How does a small protein grip a surface where charged and greasy side chains sit next to each other? Covering nonpolar atoms is generally favorable, but stripping water from a charge is costly unless a polar partner takes its place. A helix and its adjoining loop pose this problem on the target, a DUF7691 domain-containing protein from Propionibacteriaceae.

The target sequence is: MGRLSLFAISITELRDIFGAAPELAQHLRAITTRQFPTPTEHRHRGTLLGRIGPALKRPIDPPNAPARPTMADCEVLLAGRAVPPERLGYAWQIVLAWLDELSWGRLDLTLTTRQLSDIEFDLARAGLPTSFGMERLFQNNPQLPLRPLPTQRFGYSKNQHVKATAQALSTVISDLSESSIPAAGQVLAFLNQFDNWSARTAETGRPAPDLVAIWTD

The starting design, a 71-residue minibinder, is: YDDISNFPKEVRQLLEPIFVLARRKKDFPDPLSYLEKKFKKFSKENKKIVKDYLKKNLSEEELVKIFLIMD

The two are predicted to dock like this:
């Protein structure tokens, strides 16, 4: 079972996360602390159960390799540095939390790989050019210092392409099979919000949002 | 692939889903059978347009995936 996540955020704003300026970096650290607080370690020295339990079940757990996102992972990202392969999964959890906070909107769809493939075919059968299909979501390289996970696909589409996709999708959606309509309808509804978000960016000085897409299987 | 915007509409509506199938990692026999039935009803002229396009634009690996249509 996979997850398709769509975020409305400028590719420039996404890239600015890596090597973030001080004000942005402070904001991103606050998000990280809130979403991934450091666990308070259990003190076992003062109890019999504590002394027995930890000693018996201590797997190899080197101090620099916790099985959770850490502020050290966050600092690597904020410095714009390459994330070690063994930390990549935790770094992505942090980046997804940042995207969730920074984006104008987010859509998540839970789909199998077969369902995603079937939707892509059904869109094309209904007349959608494949240049606006589901595979297109992952074709433009965001050019981040953060690599996708082996089970992950990641790409973006510029604001003008998003608007063209929404127009094209709207012309075919009534011809889709019943199994495709729920997901395609949610995608179309999400893309249709981009005009409103673009208008609000003029008020805030933010760049117009682009579409960032992440598939995690 | 070469631009198809000037092709007849029914040819484009066949080719677009073929592009989807040609790029897939796994076979889906029901979609391919659907497209084959649609292709068999094309005029001789439109069948030639499709066959010539696919030979020119798809790799041998991709053509194997759509084998039944090329016959």
């Amino acid at each position: 079972m996979g997850r398709l996540s769509l975020f409305a955020i400028s590719i420039t704003e996404l890239r600015d996360i890596f090597g973030a300026a001080p004000e942005l970096a402070q904001h991103l650290r606050a998000i990280t602390t809130r979403q991934f607080p450091t666990p308070t370690e259990h003190r076992h020295r003062g109890t019999l159960l504590g002394r027995i339990g930890p000693a018996l079940k201590r797997p190899i757990d080197p101090p620099n390799a916790p099985a959770r996102p850490t502020m050290a992972d966050c600092e690597v990202l904020l410095a714009g540095r390459a994330v070690p392969p063994e930390r990549l999964g935790y770094a992505w959890q942090i980046v997804l939390a940042w995207l969730d906070e920074l984006s104008w909107g987010r859509l998540d769809l839970t789909l199998t790989t077969r369902q995603l493939s079937d939707i892509e075919f059904d869109l094309a059968r209904a007349g959608l050019p494949t240049s606006f299909g589901m595979e297109r979501l992952f074709q433009n390289n965001p050019q981040l210092p953060l690599r996708p996970l082996p089970t992950q696909r990641f790409g973006y589409s510029k604001n003008q392409h998003v608007k063209a996709t929404a127009q094209a999708l709207s012309t075919v959606i009534s011809d889709l099979s019943e199994s495709s309509i729920p997901a395609a309808g949610q995608v179309l509804a999400f893309l249709n919000q981009f005009d409103n978000w673009s208008a609000r960016t003029a008020e805030t000085g933010r760049p117009a949002p682009d579409l960032v897409a992440i598939w995690t299987d | 692939y070469d631009d198809i915007s000037n092709f007849p509409k029914e040819v484009r509506q066949l080719l677009e889903p073929i592009f989807v199938l040609a790029r897939r990692k796994k076979d889906f026999p029901d979609p391919l059978s659907y497209l084959e039935k649609k292709f068999k009803k094309f005029s001789k002229e439109n069948k030639k347009i499709v066959k010539d396009y696919l030979k020119k634009n798809l790799s041998e690996e991709e053509l194997v995936k759509i084998f039944l249509i090329m016959d």

All structures and outcomes here are computed, so a verdict on binding describes how good the predicted interface looks and rests on no experiment. Each mutant is made from the current lead and compared with it, and all mutations are in the binder. At first the lead is the starting design, which has no reliable placement on the target.

What happens with E16->R + L35->Q? E16 lies in helix 1 and L35 in helix 2, and neither has a known target partner. The mutant ranks lower, and its placement is also uncertain. One mutation reverses a charge and the other makes a hydrophobic position polar, but their effects cannot be separated.

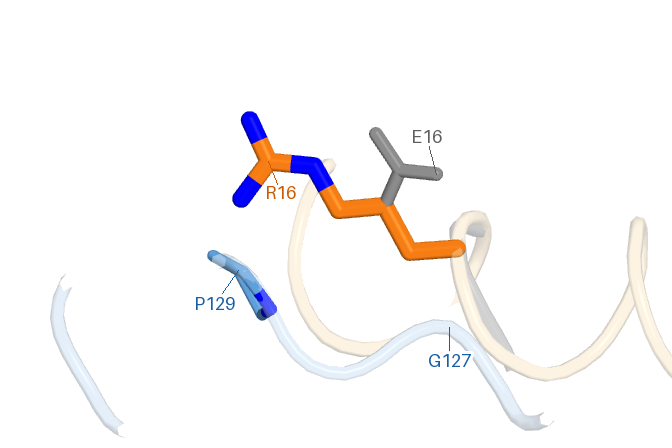
E16->R is shown with the old binder laid onto the new pose, the old side chain in gray, the new one in orange and target residues G127 and P129 in blue. The close-ups each come from a single predicted structure, whose polar contacts are dashed; the text goes by what most predictions agree on, which may be fewer bonds.

How does R23->E + K38->E fare? These basic residues, in helices 1 and 2 respectively, have no contacts that can be trusted. The predicted effect is negative. Two charge reversals make the binder considerably more acidic, but no clear binding mode emerges to show whether repulsion is responsible.

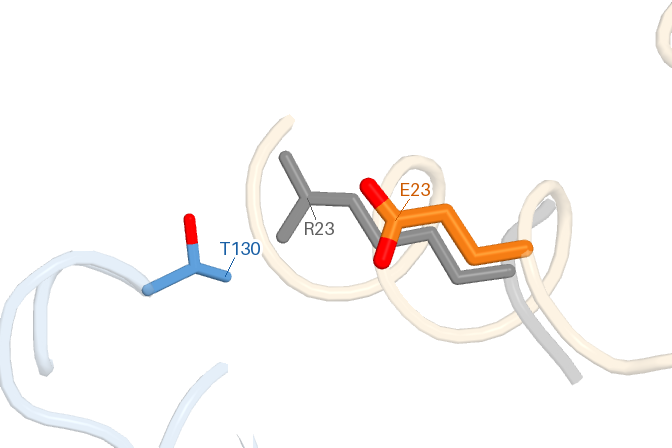
R23->E is shown with the target's T130.

What does E16->T do? It exchanges the helix 1 glutamate, whose partners are unknown, for a short, neutral side chain. This is expected to reduce affinity, and the docking stays ambiguous. Threonine branches close to the backbone and tends to suit helices poorly, which may contribute.

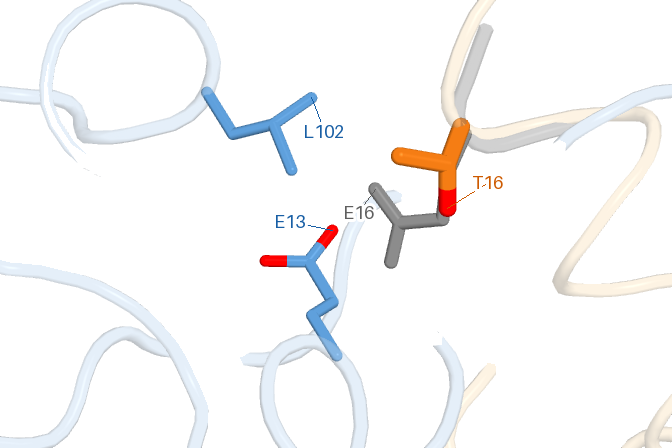
E16->T is drawn with target residues E13 and L102, the old binder overlaid on the new pose.

What comes of D27->P? D27 sits in the loop between helices 1 and 2, with no assignable target contact. The mutation is predicted to be deleterious, and the binder still finds no definite site. Proline restricts the backbone and removes an amide hydrogen, so it might disfavor a useful loop shape.

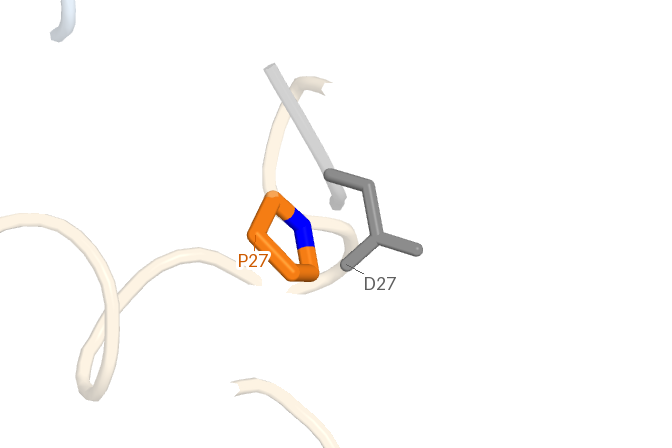
D27->P is shown with no target residue close enough to draw.

How does the binder respond to F19->Y + R24->S? F19 belongs to helix 1 and R24 to the following loop, and what either touches is unresolved. Together the mutations are predicted to diminish binding. The ring gains a hydroxyl and the loop loses a long, positive side chain, but without a credible complex neither change can be blamed.

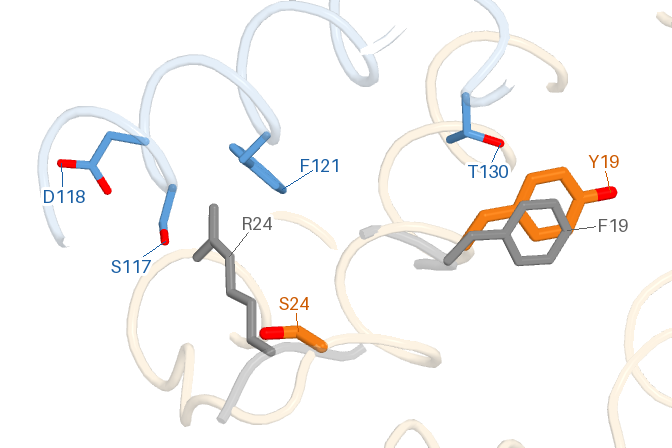
F19->Y and R24->S appear with target residues S117, D118, F121 and T130.

What is the effect of L35->M? The helix 2 leucine, with no established partner, gives way to an unbranched side chain that is also hydrophobic. This mutant ranks below the current lead. Its position on the target remains doubtful, so contacts offer no explanation.

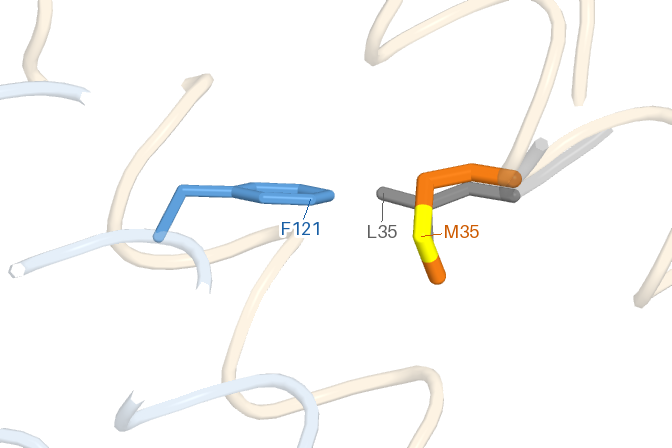
L35->M is shown with the target's F121.

Where does E16->Q + F28->P rank? Neither the helix 1 glutamate nor the loop phenylalanine has dependable contacts. The pair ranks lower and leaves the binding mode unsettled. It removes a charge, removes an aromatic ring and stiffens the loop, any of which could matter.

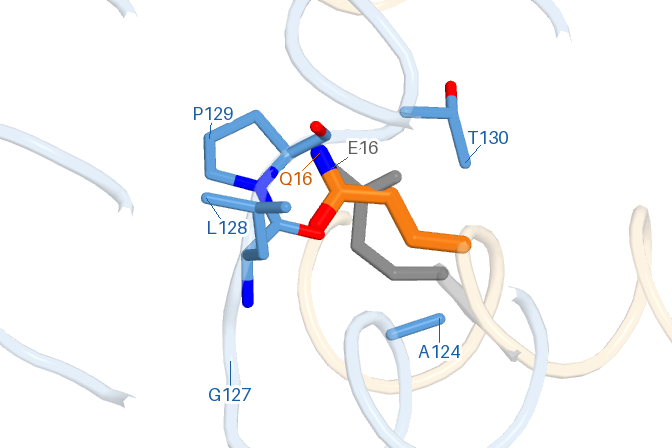
E16->Q is drawn with target residues A124, G127, L128, P129 and T130.

What about F28->P alone? The same loop ring, its partners still unknown, is replaced while the binder keeps E16. The predicted effect is negative, again without a convincing placement. Proline is therefore unfavorable here by itself, perhaps through loss of the ring or constraint on the backbone.

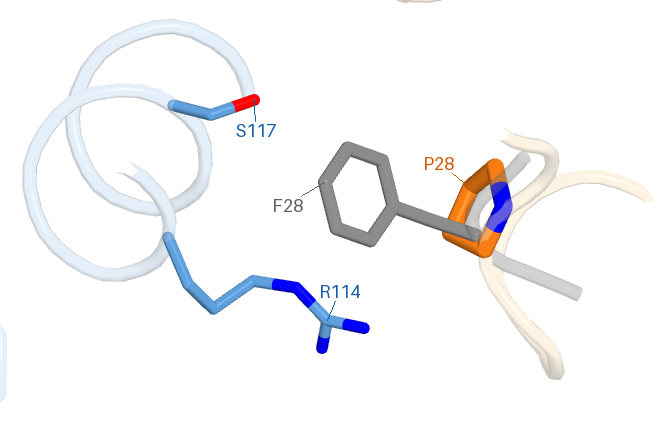
F28->P appears with the target's R114 and S117.

What follows from Q13->E + Y34->R? Q13 in helix 1 and Y34 in helix 2 have no defined contacts in the current lead. The combination is expected to reduce affinity. It puts charges at two neutral positions and gives up an aromatic ring, though the complex is too uncertain to reveal which is costly.

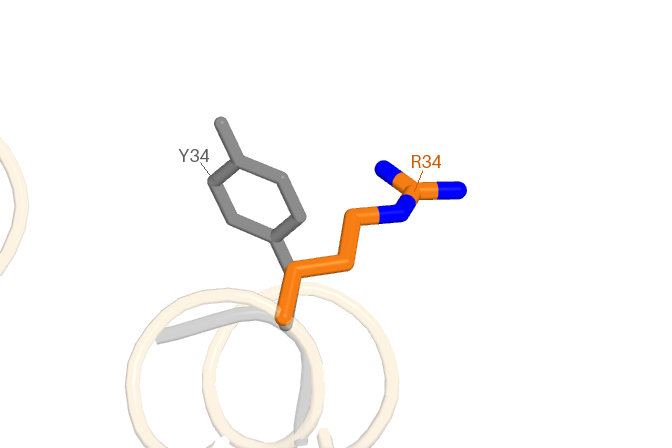
Y34->R is shown with the old binder laid onto the new pose and no target residue within drawing distance.

How does P17->E + R24->F compare? It replaces a proline in helix 1 and an arginine in the loop, neither reliably placed against the target. The mutant is predicted to be deleterious and gains no clear docking geometry. Removing a proline often steadies a helix, but any such benefit seems to be absent or outweighed here.

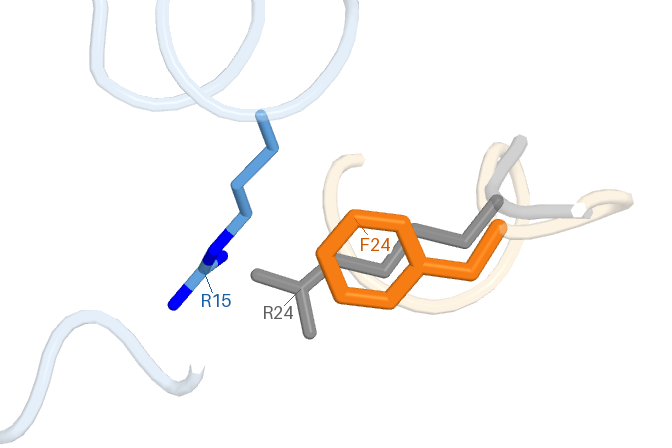
R24->F is drawn with the target's R15, the old binder superimposed on the new pose.

What does V20->N change? V20 is a small hydrophobic residue in helix 1 whose target neighbors are undetermined. The mutation is predicted to diminish binding, and the placement stays unreliable. Asparagine is polar and a weak helix former, so it may cost nonpolar packing or local stability.

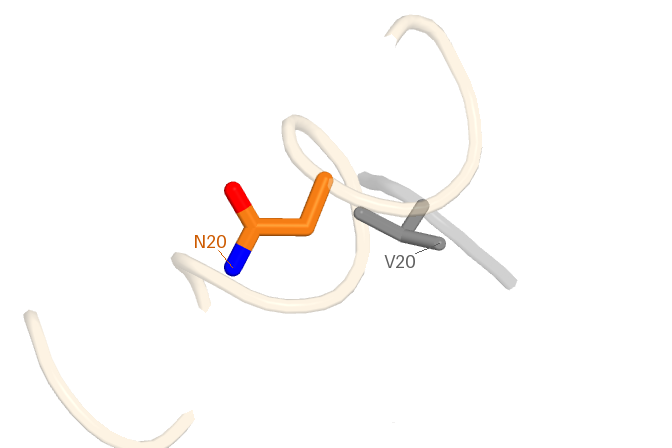
V20->N is shown with the old binder overlaid on the new pose and no target residue near enough to include.

What happens with F42->M? F42 is a loop residue beyond helix 2, with no identifiable target partner. The mutation is predicted to be roughly neutral, so the starting design remains the current lead. Methionine may be an adequate hydrophobic substitute, although a tie between two uncertain complexes says little.

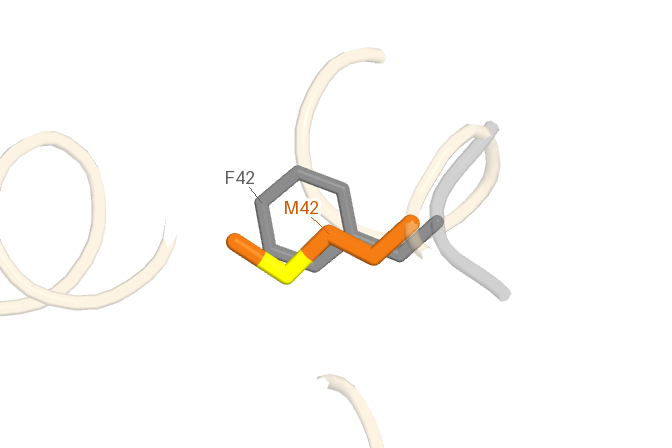
F42->M appears with no target residue close enough to draw.

What comes of E16->Y + E36->N? These glutamates, in helices 1 and 2 respectively, have no trustworthy contacts. The pair is predicted to boost binding greatly, and this mutant becomes the current lead, carrying both mutations forward. The binder now has a defined position, with Y16 resting against the target's A124 at the end of the helix and G127, L128 and P129 in the loop. The binder's N36 makes no consistent contact with the target. Alanine and glycine leave room near the backbone, and proline offers a nonpolar face, so this patch plausibly suits a broad aromatic ring. That points toward the tyrosine, but this mutant alone cannot divide the credit.

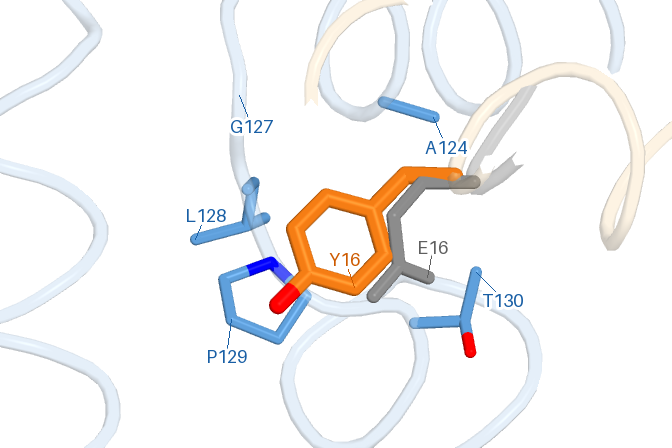
E16->Y is shown with target residues A124, G127, L128, P129 and T130.

What is the effect of P31->H? In the current lead, P31 lies early in helix 2 and leans on the target's F121. The mutation is expected to enhance affinity by a large margin, and it is kept in a new lead. H31 preserves the contact with F121, and it also packs against the target's D118 and forms a hydrogen bond with it. Nearby, the binder's F28 now meets the target's R114 and S117, while the binder's D30 forms a salt bridge with R114. Histidine probably fits because its flat, polar ring can serve both an aromatic neighbor and a carboxylate. Releasing the proline's backbone constraint may also help the adjacent loop settle onto the target.

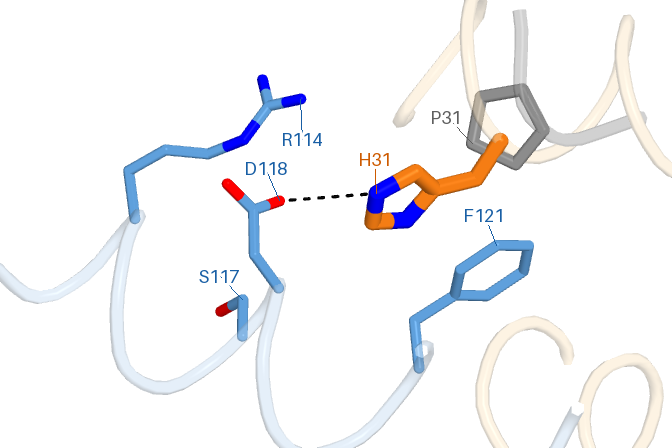
P31->H is drawn with target residues R114, S117, D118 and F121.

How does Y34->L fare? The helix 2 tyrosine lies against the target's F121 and R125. The mutant ranks about the same, and the current lead keeps its tyrosine. L34 only grazes those two residues, but the binder's L35 gains a contact with R125. That shift may compensate for the missing ring, suggesting that neighboring side chains can share the packing on this part of the helix.

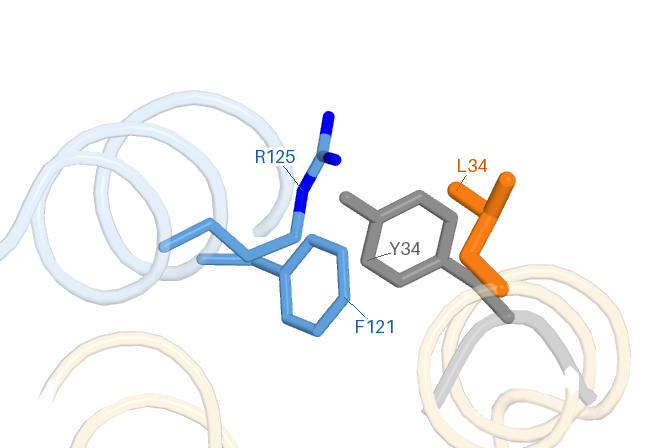
Y34->L appears with the target's F121 and R125.

What does Q13->D do? Q13, in helix 1, packs against the target's R125. The predicted effect is negative, and the mutation is dropped. D13 makes only glancing contact with the target's A124, R125, A126 and G127, and no salt bridge appears. An acid beside an arginine looks attractive, but aspartate is shorter than glutamine and may lose the packing without reaching a geometry that lets the charges pair.

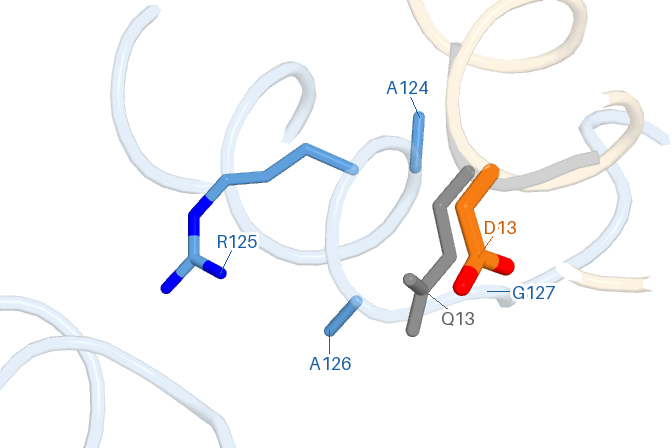
Q13->D is shown with target residues A124, R125, A126 and G127.

Where does Q13->F + Y16->T rank? In helix 1, Q13 touches the target's R125, while Y16 covers its A124, G127, L128 and P129. The mutant ranks far lower, leaving the current lead in place. F13 lies against the target's A126 and G127 instead of R125, and T16 reaches only A124. The binder's F19 also loses contact with the target's T130. A looser hold on the target loop is a likely cause, with the new ring at position 13 apparently unable to stand in for the one at 16, though either mutation could contribute.

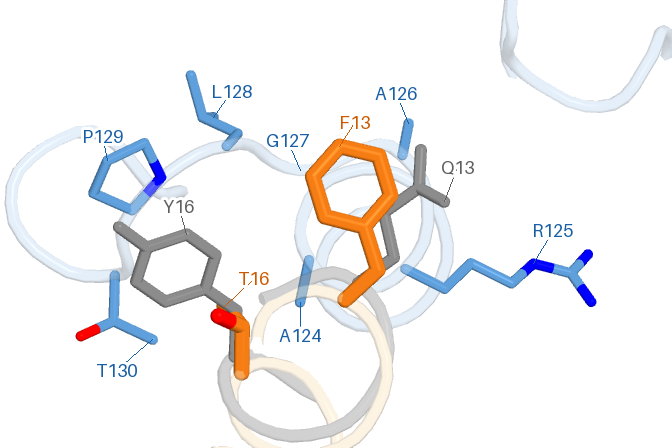
Q13->F and Y16->T are drawn with the target stretch from A124 through T130.

What follows from Y16->E? This restores the starting glutamate in place of the ring that spans the target's A124 and G127 to P129, while the binder retains H31 and N36. It is predicted to diminish binding, so the tyrosine stays. E16 still touches the target's A124 and P129 and adds a hydrogen bond to the backbone of T130, but the contacts with G127 and L128 disappear. The binder's Q13 also loses its packing against the target's R125. This single mutation isolates a contribution from tyrosine, and suggests that broad coverage of the loop is worth more than a hydrogen bond from a charged side chain.

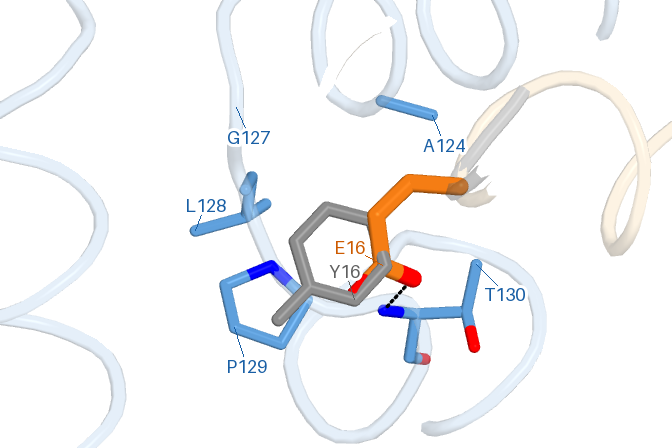
Y16->E is shown with target residues A124, G127, L128, P129 and T130.

The best design overall carries E16->Y + P31->H + E36->N. It ranks far higher than the starting design, and its interface is predicted with confidence.

Its sequence is: YDDISNFPKEVRQLLYPIFVLARRKKDFPDHLSYLNKKFKKFSKENKKIVKDYLKKNLSEEELVKIFLIMD

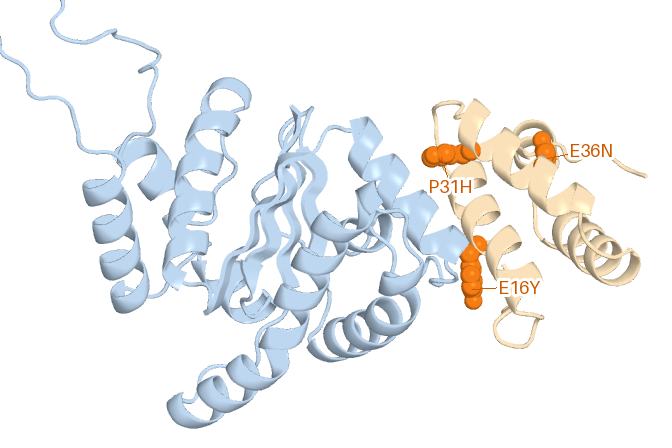
The whole final complex is shown with the target in pale blue, the binder in pale orange and the side chains that differ from the start as orange spheres.

What, then, does this target want from a binder? The predictions favor tyrosine at binder position 16, spread across the target's A124 and the loop from G127 to P129. They also favor histidine at position 31, pairing with the target's D118 while touching F121. That target phenylalanine is the center of a largely nonpolar cluster that includes the binder's P17, L21, Y34 and L35, with leucine tolerated at 34. Along helix 1, the binder's Q13, F19 and V20 pack against the target's R125, T130 and E120 respectively. In and beside the binder's loop, R24 hydrogen-bonds to the backbone of the target's S117, while the ring of F28 and the acid of D30 engage the target's R114. The binder's N36 is never tested alone, so its value is unknown.

The predictions disfavor a short or charged side chain at binder position 16 and aspartate at 13. Proline at 27 or 28, asparagine at 20 and methionine at 35 also look best avoided, although that evidence comes from designs with no dependable placement. Overall, they favor broad packing over the target's uncharged patches, with polar groups placed where they can actually reach a partner.